A phenylalanine near the end of a helix was the landmark of this site, which stretched from that ring across a mostly helical surface of nonpolar, polar and charged side chains. The target was a helicase from Streptomycetaceae, or possibly one domain of it.

Target sequence: MSDTEQIDGTAVVTAYFEDRITEAQKEVEEARAALAAAEAKVEQRQAERDTFVRDGLLHPATYNSETGQPQWALCQWAQTRSARVAFKGLTPEGDAVFNRLRAEEKAVHQWLRERGYTLPAPFREEVAE

The binder was a 63-residue minibinder with two helices.

Starting sequence: SKEMLRIQQKSYRRFKRAYENLKSMVEKSGGPPEVIKKMLDTMKEYLDVQERNIKKAEKELAQ

A model of the two together, with the target as the first chain:
């Protein structure tokens, strides 16, 4: 009788255990991927903190808000504008565009607030240059 | 002066990043409302003016 025609009970049981080991290895890989994702989130939050502490600006890559990144980009612009108030006299052309941009920023800011977006408060330490 | 130029360059880079981030996010959301599009256009105009002013100042300080 050839070995190919006989069911080897040890081989069957061994294959069963190897399948269960493979399943457990997949669970390890999934856990490692989840851990890496969580570590990336920690790094991103640290970068957001560092940008705020260093520059008084919100990091533009802030993520996972349904209020969205347009809100953060506008807030970052407003904070940069506050820091540049002392320098608006560089050229008449620059001042004219800057003043128009300020009026438009206020209109967009109001538009966002009317739609329920939450905007951070301006940082004041960069206004006095 | 060199200090005023350095501050202007830093502010330009911050403003440009805010503009690019806003533009990218609005494009991903299916097109901007008119009020945001008008502000985006004016932000681009301001960047162009500031870039010209910075290049002029850099040239003058190199003399």
């Amino acid at each position: 009788m050839s070995d190919t025609e006989q069911i080897d009970g040890t081989a069957v049981v061994t294959a069963y255990f190897e399948d269960r080991i493979t399943e457990a290895q997949k669970e390890v890989e999934e856990a490692r991927a989840a851990l890496a994702a969580a570590e990336a989130k920690v790094e991103q939050r640290q970068a957001e903190r560092d940008t705020f502490v260093r520059d008084g600006l919100l990091h533009p890559a802030t993520y996972n808000s349904e209020t969205g990144q347009p809100q953060w980009a506008l807030c970052q612009w407003a904070q940069t504008r506050s820091a540049r108030v002392a320098f608006k006299g560089l050229t008449p052309e620059g001042d004219a565009v800057f003043n128009r941009l300020r009026a438009e920023e206020k209109a967009v800011h109001q538009w966002l607030r009317e739609r329920g977006y939450t905007l951070p408060a301006p940082f004041r330490e960069e206004v006095a240059e | 002066s060199k200090e005023m130029l350095r501050i202007q360059q830093k502010s330009y880079r911050r403003f440009k990043r805010a503009y690019e981030n806003l533009k990218s996010m609005v494009e991903k959301s299916g097109g901007p409302p008119e009020v945001i599009k008008k502000m985006l256009d004016t932000m681009k105009e301001y960047l162009d003016v500031q870039e010209r002013n910075i290049k002029k100042a850099e040239k003058e300080l190199a003399q």

Every structure and every effect on binding described here came from computational prediction, and none was measured. Each variant was built on the best design up to that point, called the parent sequence, and was compared with it.

Carrying R14N, the binder formed a predicted interaction with the target that was far stronger than that of the starting sequence. The start could not be placed reliably on the target, whereas this variant took up a defined position, with Asn14 of its first helix just grazing target Thr80. So light a contact suggested that the gain came mainly from removing the long, charged arginine. R14N was carried forward.

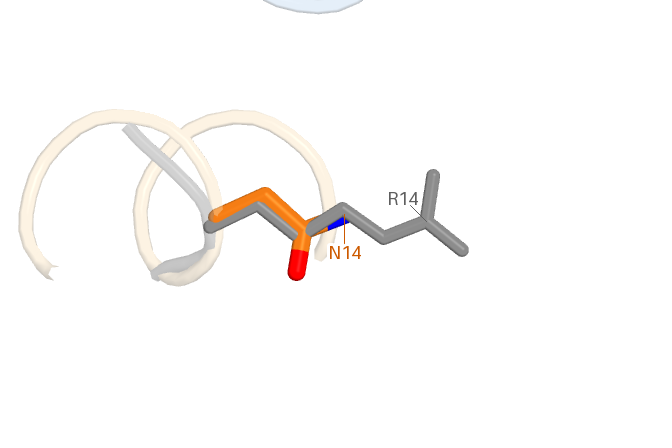
R14N, with the old binder laid onto the new pose, the old side chain gray and the new one orange; target residues, blue in close-ups, are too distant to appear here. These views use one predicted model apiece and draw its polar contacts as dashes; only those that persist from model to model count as bonds in the text.

With F15W, V49S and I54F in place, predicted binding fell sharply. In the parent sequence, Phe15 lay against target Arg84 and Leu101, Val49 against target Glu93, and Ile54 against target Phe87. The variant had no dependable bound position. Two larger rings may have crowded the interface while serine removed nonpolar surface, but their effects could not be separated.

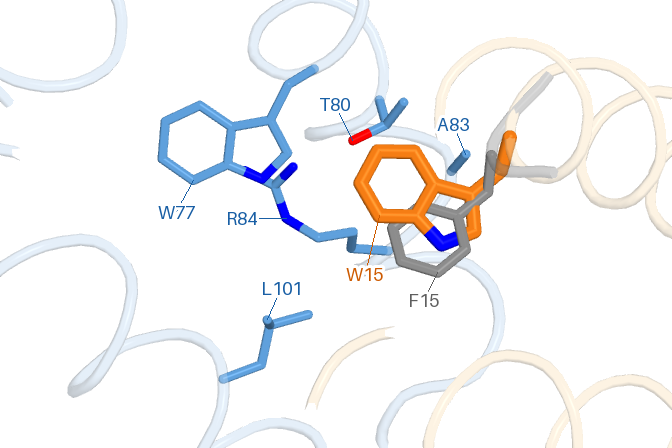
F15W, overlaid on the earlier pose, near target Trp77, Thr80, Ala83, Arg84 and Leu101.

The substitution set I36K, R52L and I54R greatly underperformed the parent sequence in the predictions. It put charges where binder Ile36 and Ile54 had touched the target's nonpolar Val108 and Phe87, and removed the arginine that formed a salt bridge with target Glu93. No convincing complex remained. Burying a charge strips it of water at an energetic cost, which may have contributed.

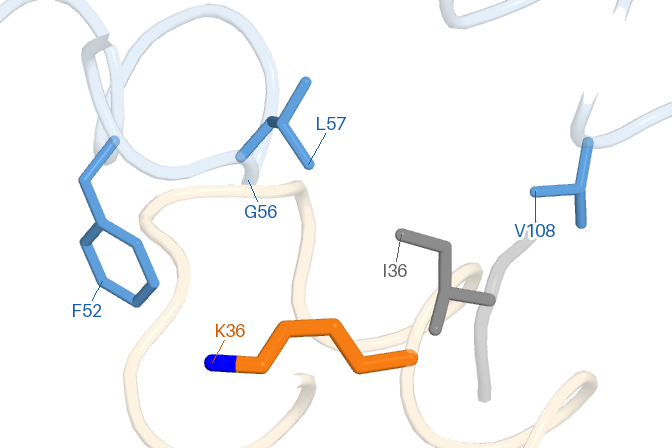
I36K, overlaid on the earlier pose, near target Phe52, Gly56, Leu57 and Val108.

Carrying N53Y, the design was predicted to be a stronger binder than the parent sequence. Tyr53, in the binder's second helix, met the same target residues as the asparagine had, Phe87 and Leu90. Its ring plausibly suited that nonpolar pair better than an amide did. Although binder Phe15 lost touch with target Arg84, and binder Met39 with target Trp77, N53Y was kept.

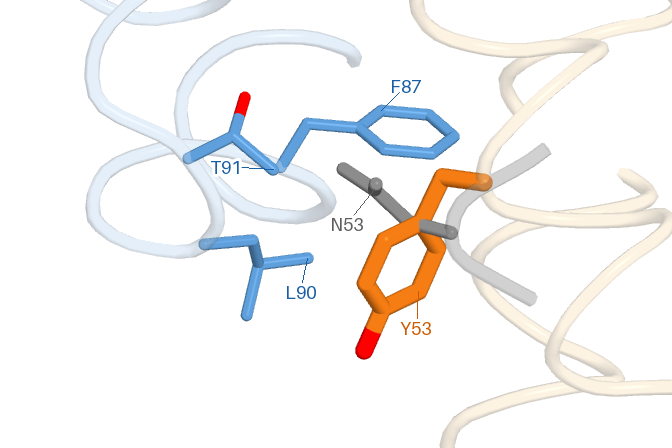
N53Y beside target Phe87, Leu90 and Thr91.

Where M39A was made, the computed affinity slipped. Met39, in the binder's second helix, had nestled among target Gln76, Glu104, Glu105 and Val108. Alanine only brushed Leu101, Glu104 and Val108 of the target, so its single methyl group probably left that space underfilled.

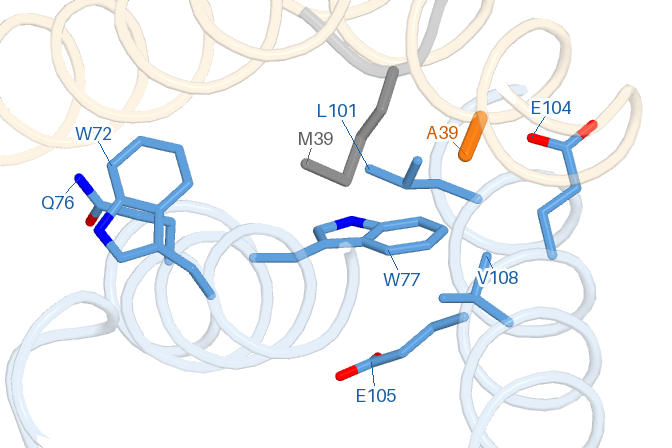
M39A among target Gln76, Leu101, Glu104, Glu105 and Val108.

Carrying the reversion N14R, the binder formed a weaker modelled interaction than the parent sequence did. Asn14 had only skimmed target Gln79, while arginine made a hydrogen bond to the backbone of target Asp55. Binder Arg17 gained a salt bridge to Asp55 and a contact with target Leu57, but also came close to target Arg54. Repulsion between positive charges may have outweighed the added contacts, and Asn14 stayed.

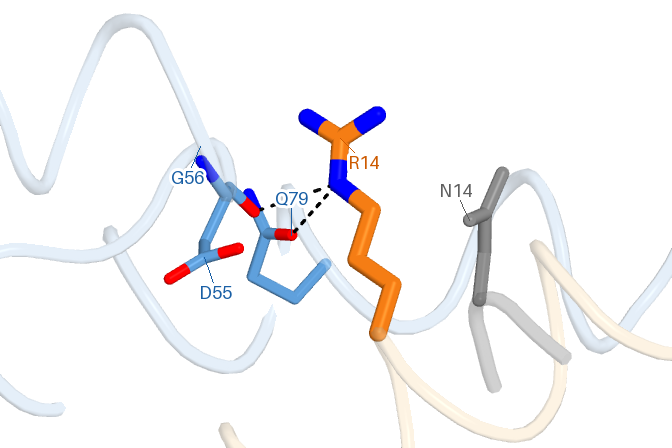
N14R near target Asp55, Gly56 and Gln79.

With Q50N in place, predicted binding fell. Both side chains reached target Phe87 from the binder's second helix, so the contacts alone did not explain the loss. Asparagine has the same amide on a chain one carbon shorter, and may have fitted the ring less closely.

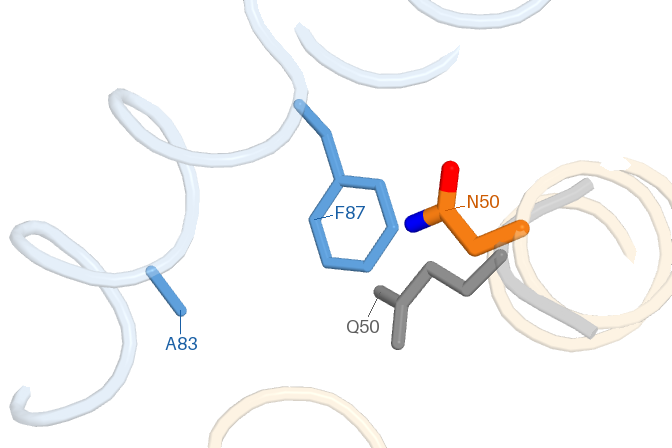
Q50N beside target Ala83 and Phe87.

The Q8Y variant underperformed the parent sequence in predicted binding. Gln8, in the binder's first helix, had rested on target Ala86 and Phe87 and made a hydrogen bond to the Ala86 backbone. Tyrosine exchanged that arrangement for contacts with target Phe87 and Leu90. New contacts from binder Phe15 to target Arg84 and from binder Asn21 to target Trp72 apparently did not make up for the lost hold on Ala86.

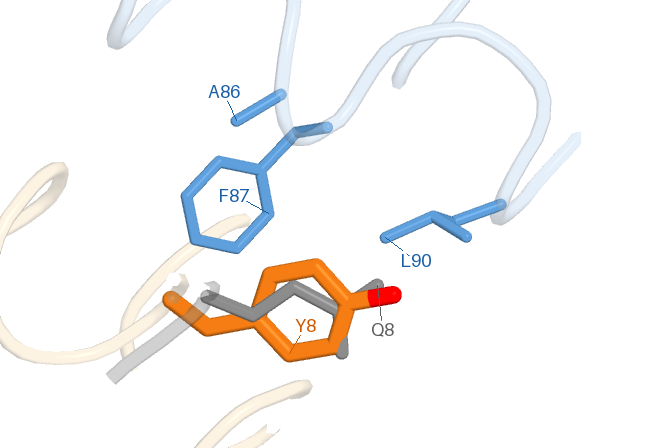
Q8Y beside target Ala86, Phe87 and Leu90.

Carrying L22M, the design was expected to bind about as well as the parent sequence. Methionine retained this first-helix position's contact with target Trp72 and also reached target Gln76, while binder Met25 picked up target Pro60. Either nonpolar side chain seemed adequate beside the tryptophan, and Leu22 was retained.

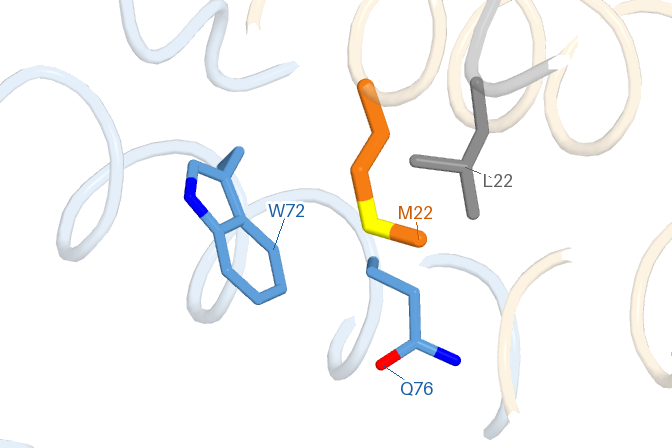
L22M beside target Trp72 and Gln76.

Where I36R was made, the modelled affinity dropped. Ile36, early in the binder's second helix, had sat against target Val108, whereas arginine lay against target Trp72. A compact hydrocarbon probably complemented the valine better than a flexible, charged chain could, a reading consistent with the earlier variant containing I36K.

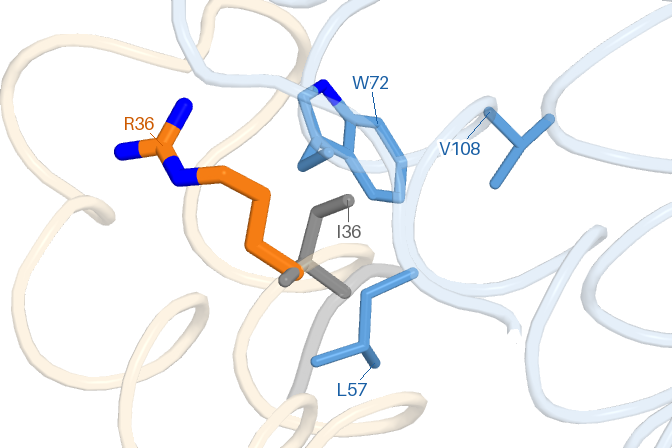
I36R among target Leu57, Trp72 and Val108.

Carrying A18S, M39Y and R52N, the binder formed a stronger predicted interaction than the parent sequence did. Ser18 replaced alanine's contact with target Gln79 by a hydrogen bond to target Gln76. Tyr39 kept methionine's neighbours, added target Leu101, and formed hydrogen bonds to target Gln76 and Glu105. Asn52 gave up the salt bridge to target Glu93 and found no lasting partner, while binder Val49 moved from Glu93 to target Gly94, which binder Tyr46 no longer touched. The new hydrogen bonds plausibly outweighed the lost salt bridge, though no single substitution could be credited. All three were carried forward.

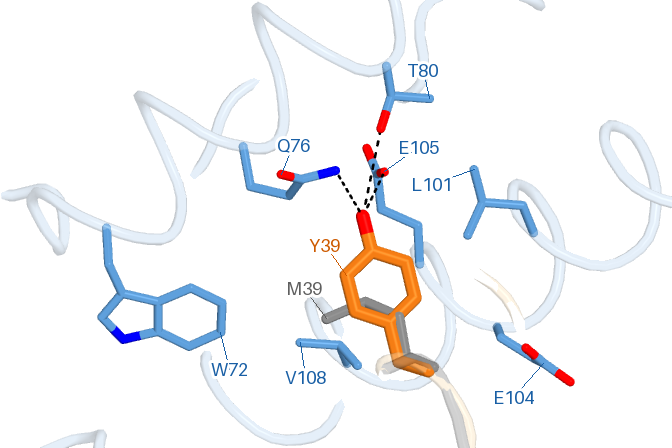
M39Y among target Gln76, Leu101, Glu104, Glu105 and Val108.

With Y46R in place, computed binding fell steeply. Tyr46, midway along the binder's second helix, had covered target Val97 and Phe98. With arginine there, the binder could no longer be placed with any certainty, which suggested that this nonpolar patch needed the ring, tolerated a charge poorly, or both.

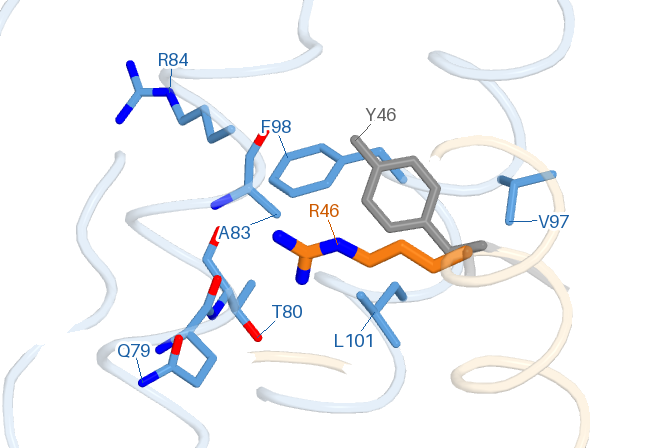
Y46R, overlaid on the earlier pose, near target Arg84, Val97, Phe98 and Leu101.

The M25L variant roughly matched the parent sequence in the predictions. Leucine leaned on target Trp72 from the first helix just as methionine had, so the exact shape of the nonpolar side chain appeared to matter little. Met25 stayed.

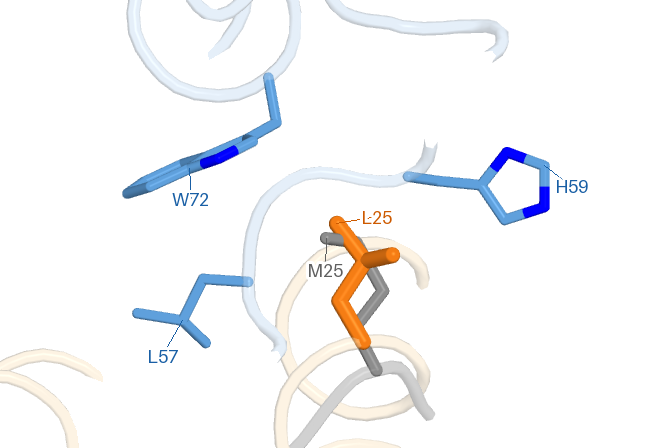
M25L near target Leu57, His59 and Trp72.

Carrying M4T, F15T and T42I, the design was predicted to be a far weaker binder than the parent sequence. Position 4 lost only a faint contact with target Ala86. Binder Phe15 had spanned target Gln79, Ala83 and Leu101, but threonine scarcely reached Ala83. Ile42 stayed against target Arg100, Leu101 and Glu104 without threonine's hydrogen bond to Glu104. The binder shifted, gaining contacts around target Phe87 and Leu90, while its Ser11 and Ser18 lost their hydrogen bonds to target Ser82 and Gln76. The missing ring and the missing hydroxyl were both plausible causes, but neither was tested alone.

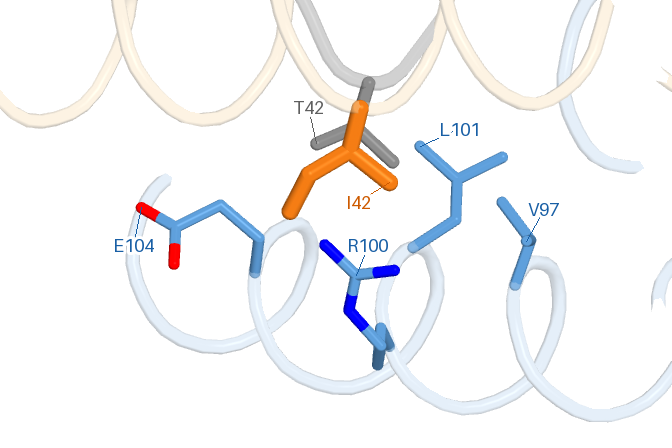
T42I among target Val97, Arg100, Leu101 and Glu104.

Where Y53T was made, the predicted affinity was essentially preserved. Threonine still touched target Phe87 but fell short of target Leu90. An aromatic ring therefore seemed dispensable in this background, perhaps because threonine's methyl group offered nonpolar contact that the original asparagine could not. The parent sequence kept Tyr53.

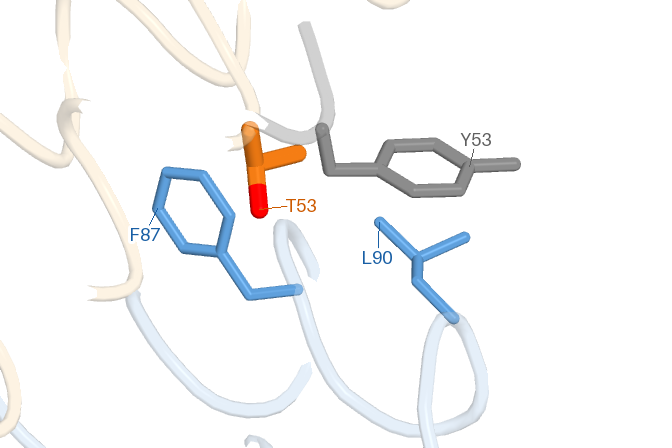
Y53T beside target Phe87 and Leu90.

Carrying V49P, the binder formed a far weaker modelled interaction than the parent sequence did. Proline touched target Gly94 as valine had, yet the binder shifted and its Ser18 lost the hydrogen bond to target Gln76. Proline lacks the backbone hydrogen that helps hold a helix together, so a distorted second helix probably disturbed distant contacts.

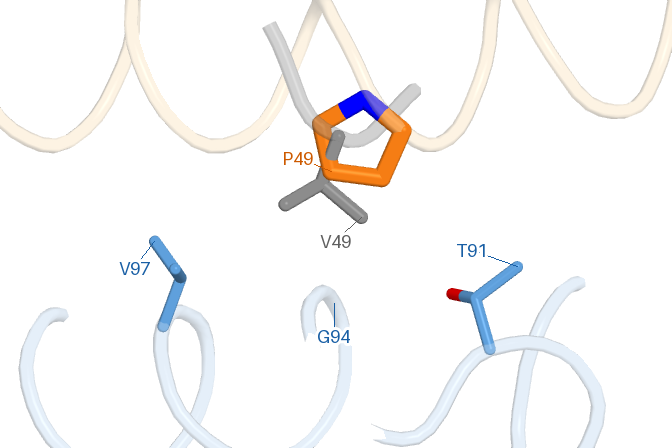
V49P near target Thr91, Gly94 and Val97.

With Q50M in place, predicted binding stayed about level. Methionine maintained the contact with target Phe87, although binder Ser11 lost its hydrogen bond to target Ser82. Taken with Q50N, this suggested that reach mattered more than the amide at position 50. Gln50 was retained.

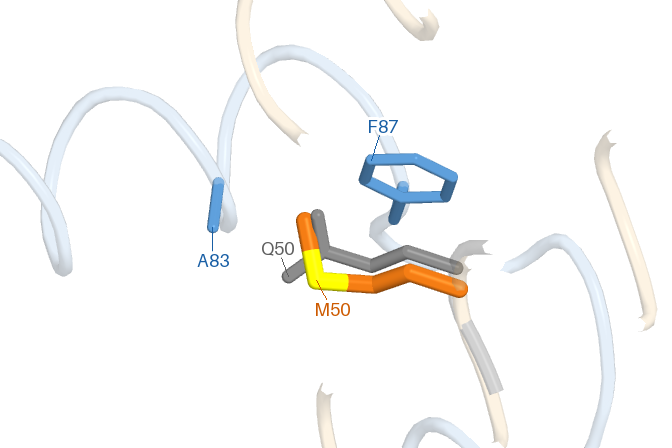
Q50M beside target Ala83 and Phe87.

The substitution set S18P, E45N and V49L underperformed the parent sequence by a wide predicted margin. Binder Ser18 had bonded to target Gln76, Glu45 had touched target Val97 and formed a salt bridge with target Arg100, and Val49 had rested on target Gly94. The variant gave no reliable complex. A proline within the first helix was a likely contributor, but the lost charge and the bulkier leucine could not be excluded.

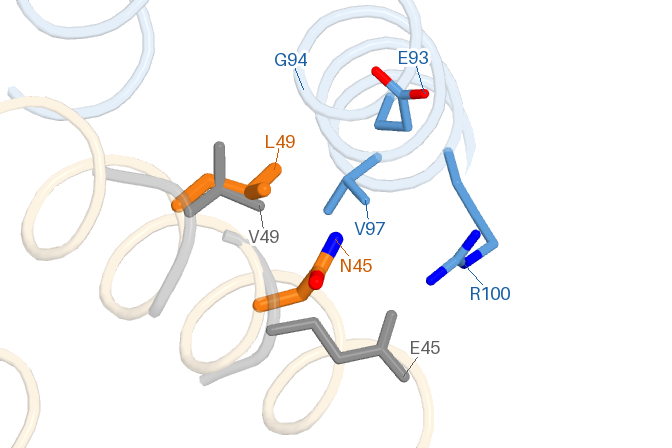
V49L and E45N, overlaid on the earlier pose, near target Glu93, Gly94, Val97 and Arg100.

Carrying K38R, E45R and Y53H, the design was expected to bind much like the parent sequence. Arg38 touched target Glu104 more lightly than lysine had, and Arg45 replaced the salt bridge to target Arg100 with a close approach of like charges. His53 kept the contacts with target Phe87 and Leu90, and binder Val49 gained target Val97. The salt bridge thus appeared nonessential, although the other changes may have offset its loss. None of these substitutions was adopted.

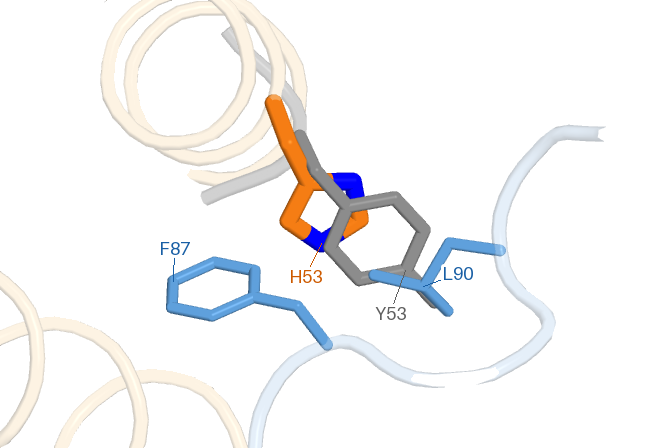
Y53H beside target Phe87 and Leu90.

The best design overall was the variant that added A18S, M39Y and R52N to R14N and N53Y. It was predicted to bind far better than the start, and its interface was modelled with confidence.

Final sequence: SKEMLRIQQKSYRNFKRSYENLKSMVEKSGGPPEVIKKYLDTMKEYLDVQENYIKKAEKELAQ

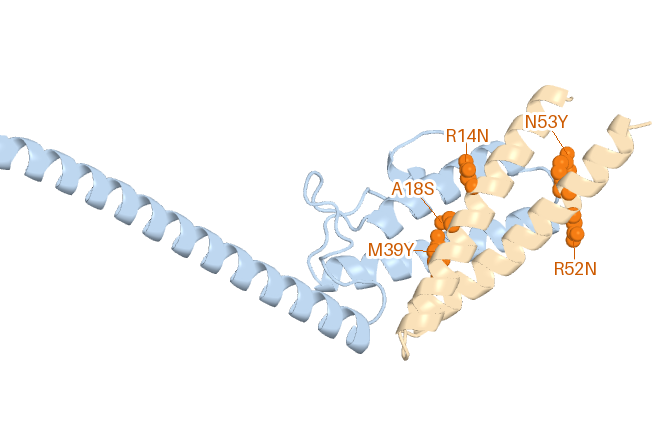
The whole final complex, with the target pale blue, the binder pale orange and the side chains that differ from the start as orange spheres.

The predictions favored a binder whose two helices covered the target's nonpolar patches. Binder Tyr46 lay over target Val97 and Phe98, and Ile36 against target Trp72 and Val108, and each fared better than arginine. Position 39 called for a large side chain, with tyrosine also offering hydrogen bonds to target Gln76 and Glu105. Binder Phe15 spanned target Gln79, Ala83 and Leu101, though it was only ever changed alongside other residues. Around target Phe87, the preferred binder had glutamine at 8, the reach of glutamine or methionine at 50, tyrosine or threonine at 53, and isoleucine at 54. Leucine or methionine served at 22 and 25 beside target Trp72, and the small hydroxyl side chains of binder Ser11, Ser18 and Thr42 bonded to target Ser82, Gln76 and Glu104, respectively.

The predictions disfavored arginine at binder position 14, positive charges facing the nonpolar patches, shorter side chains at 39 and 50, tyrosine at 8, and proline within the helices. The salt bridges from binder positions 45 and 52 appeared more expendable than well-fitted nonpolar contacts on intact helices.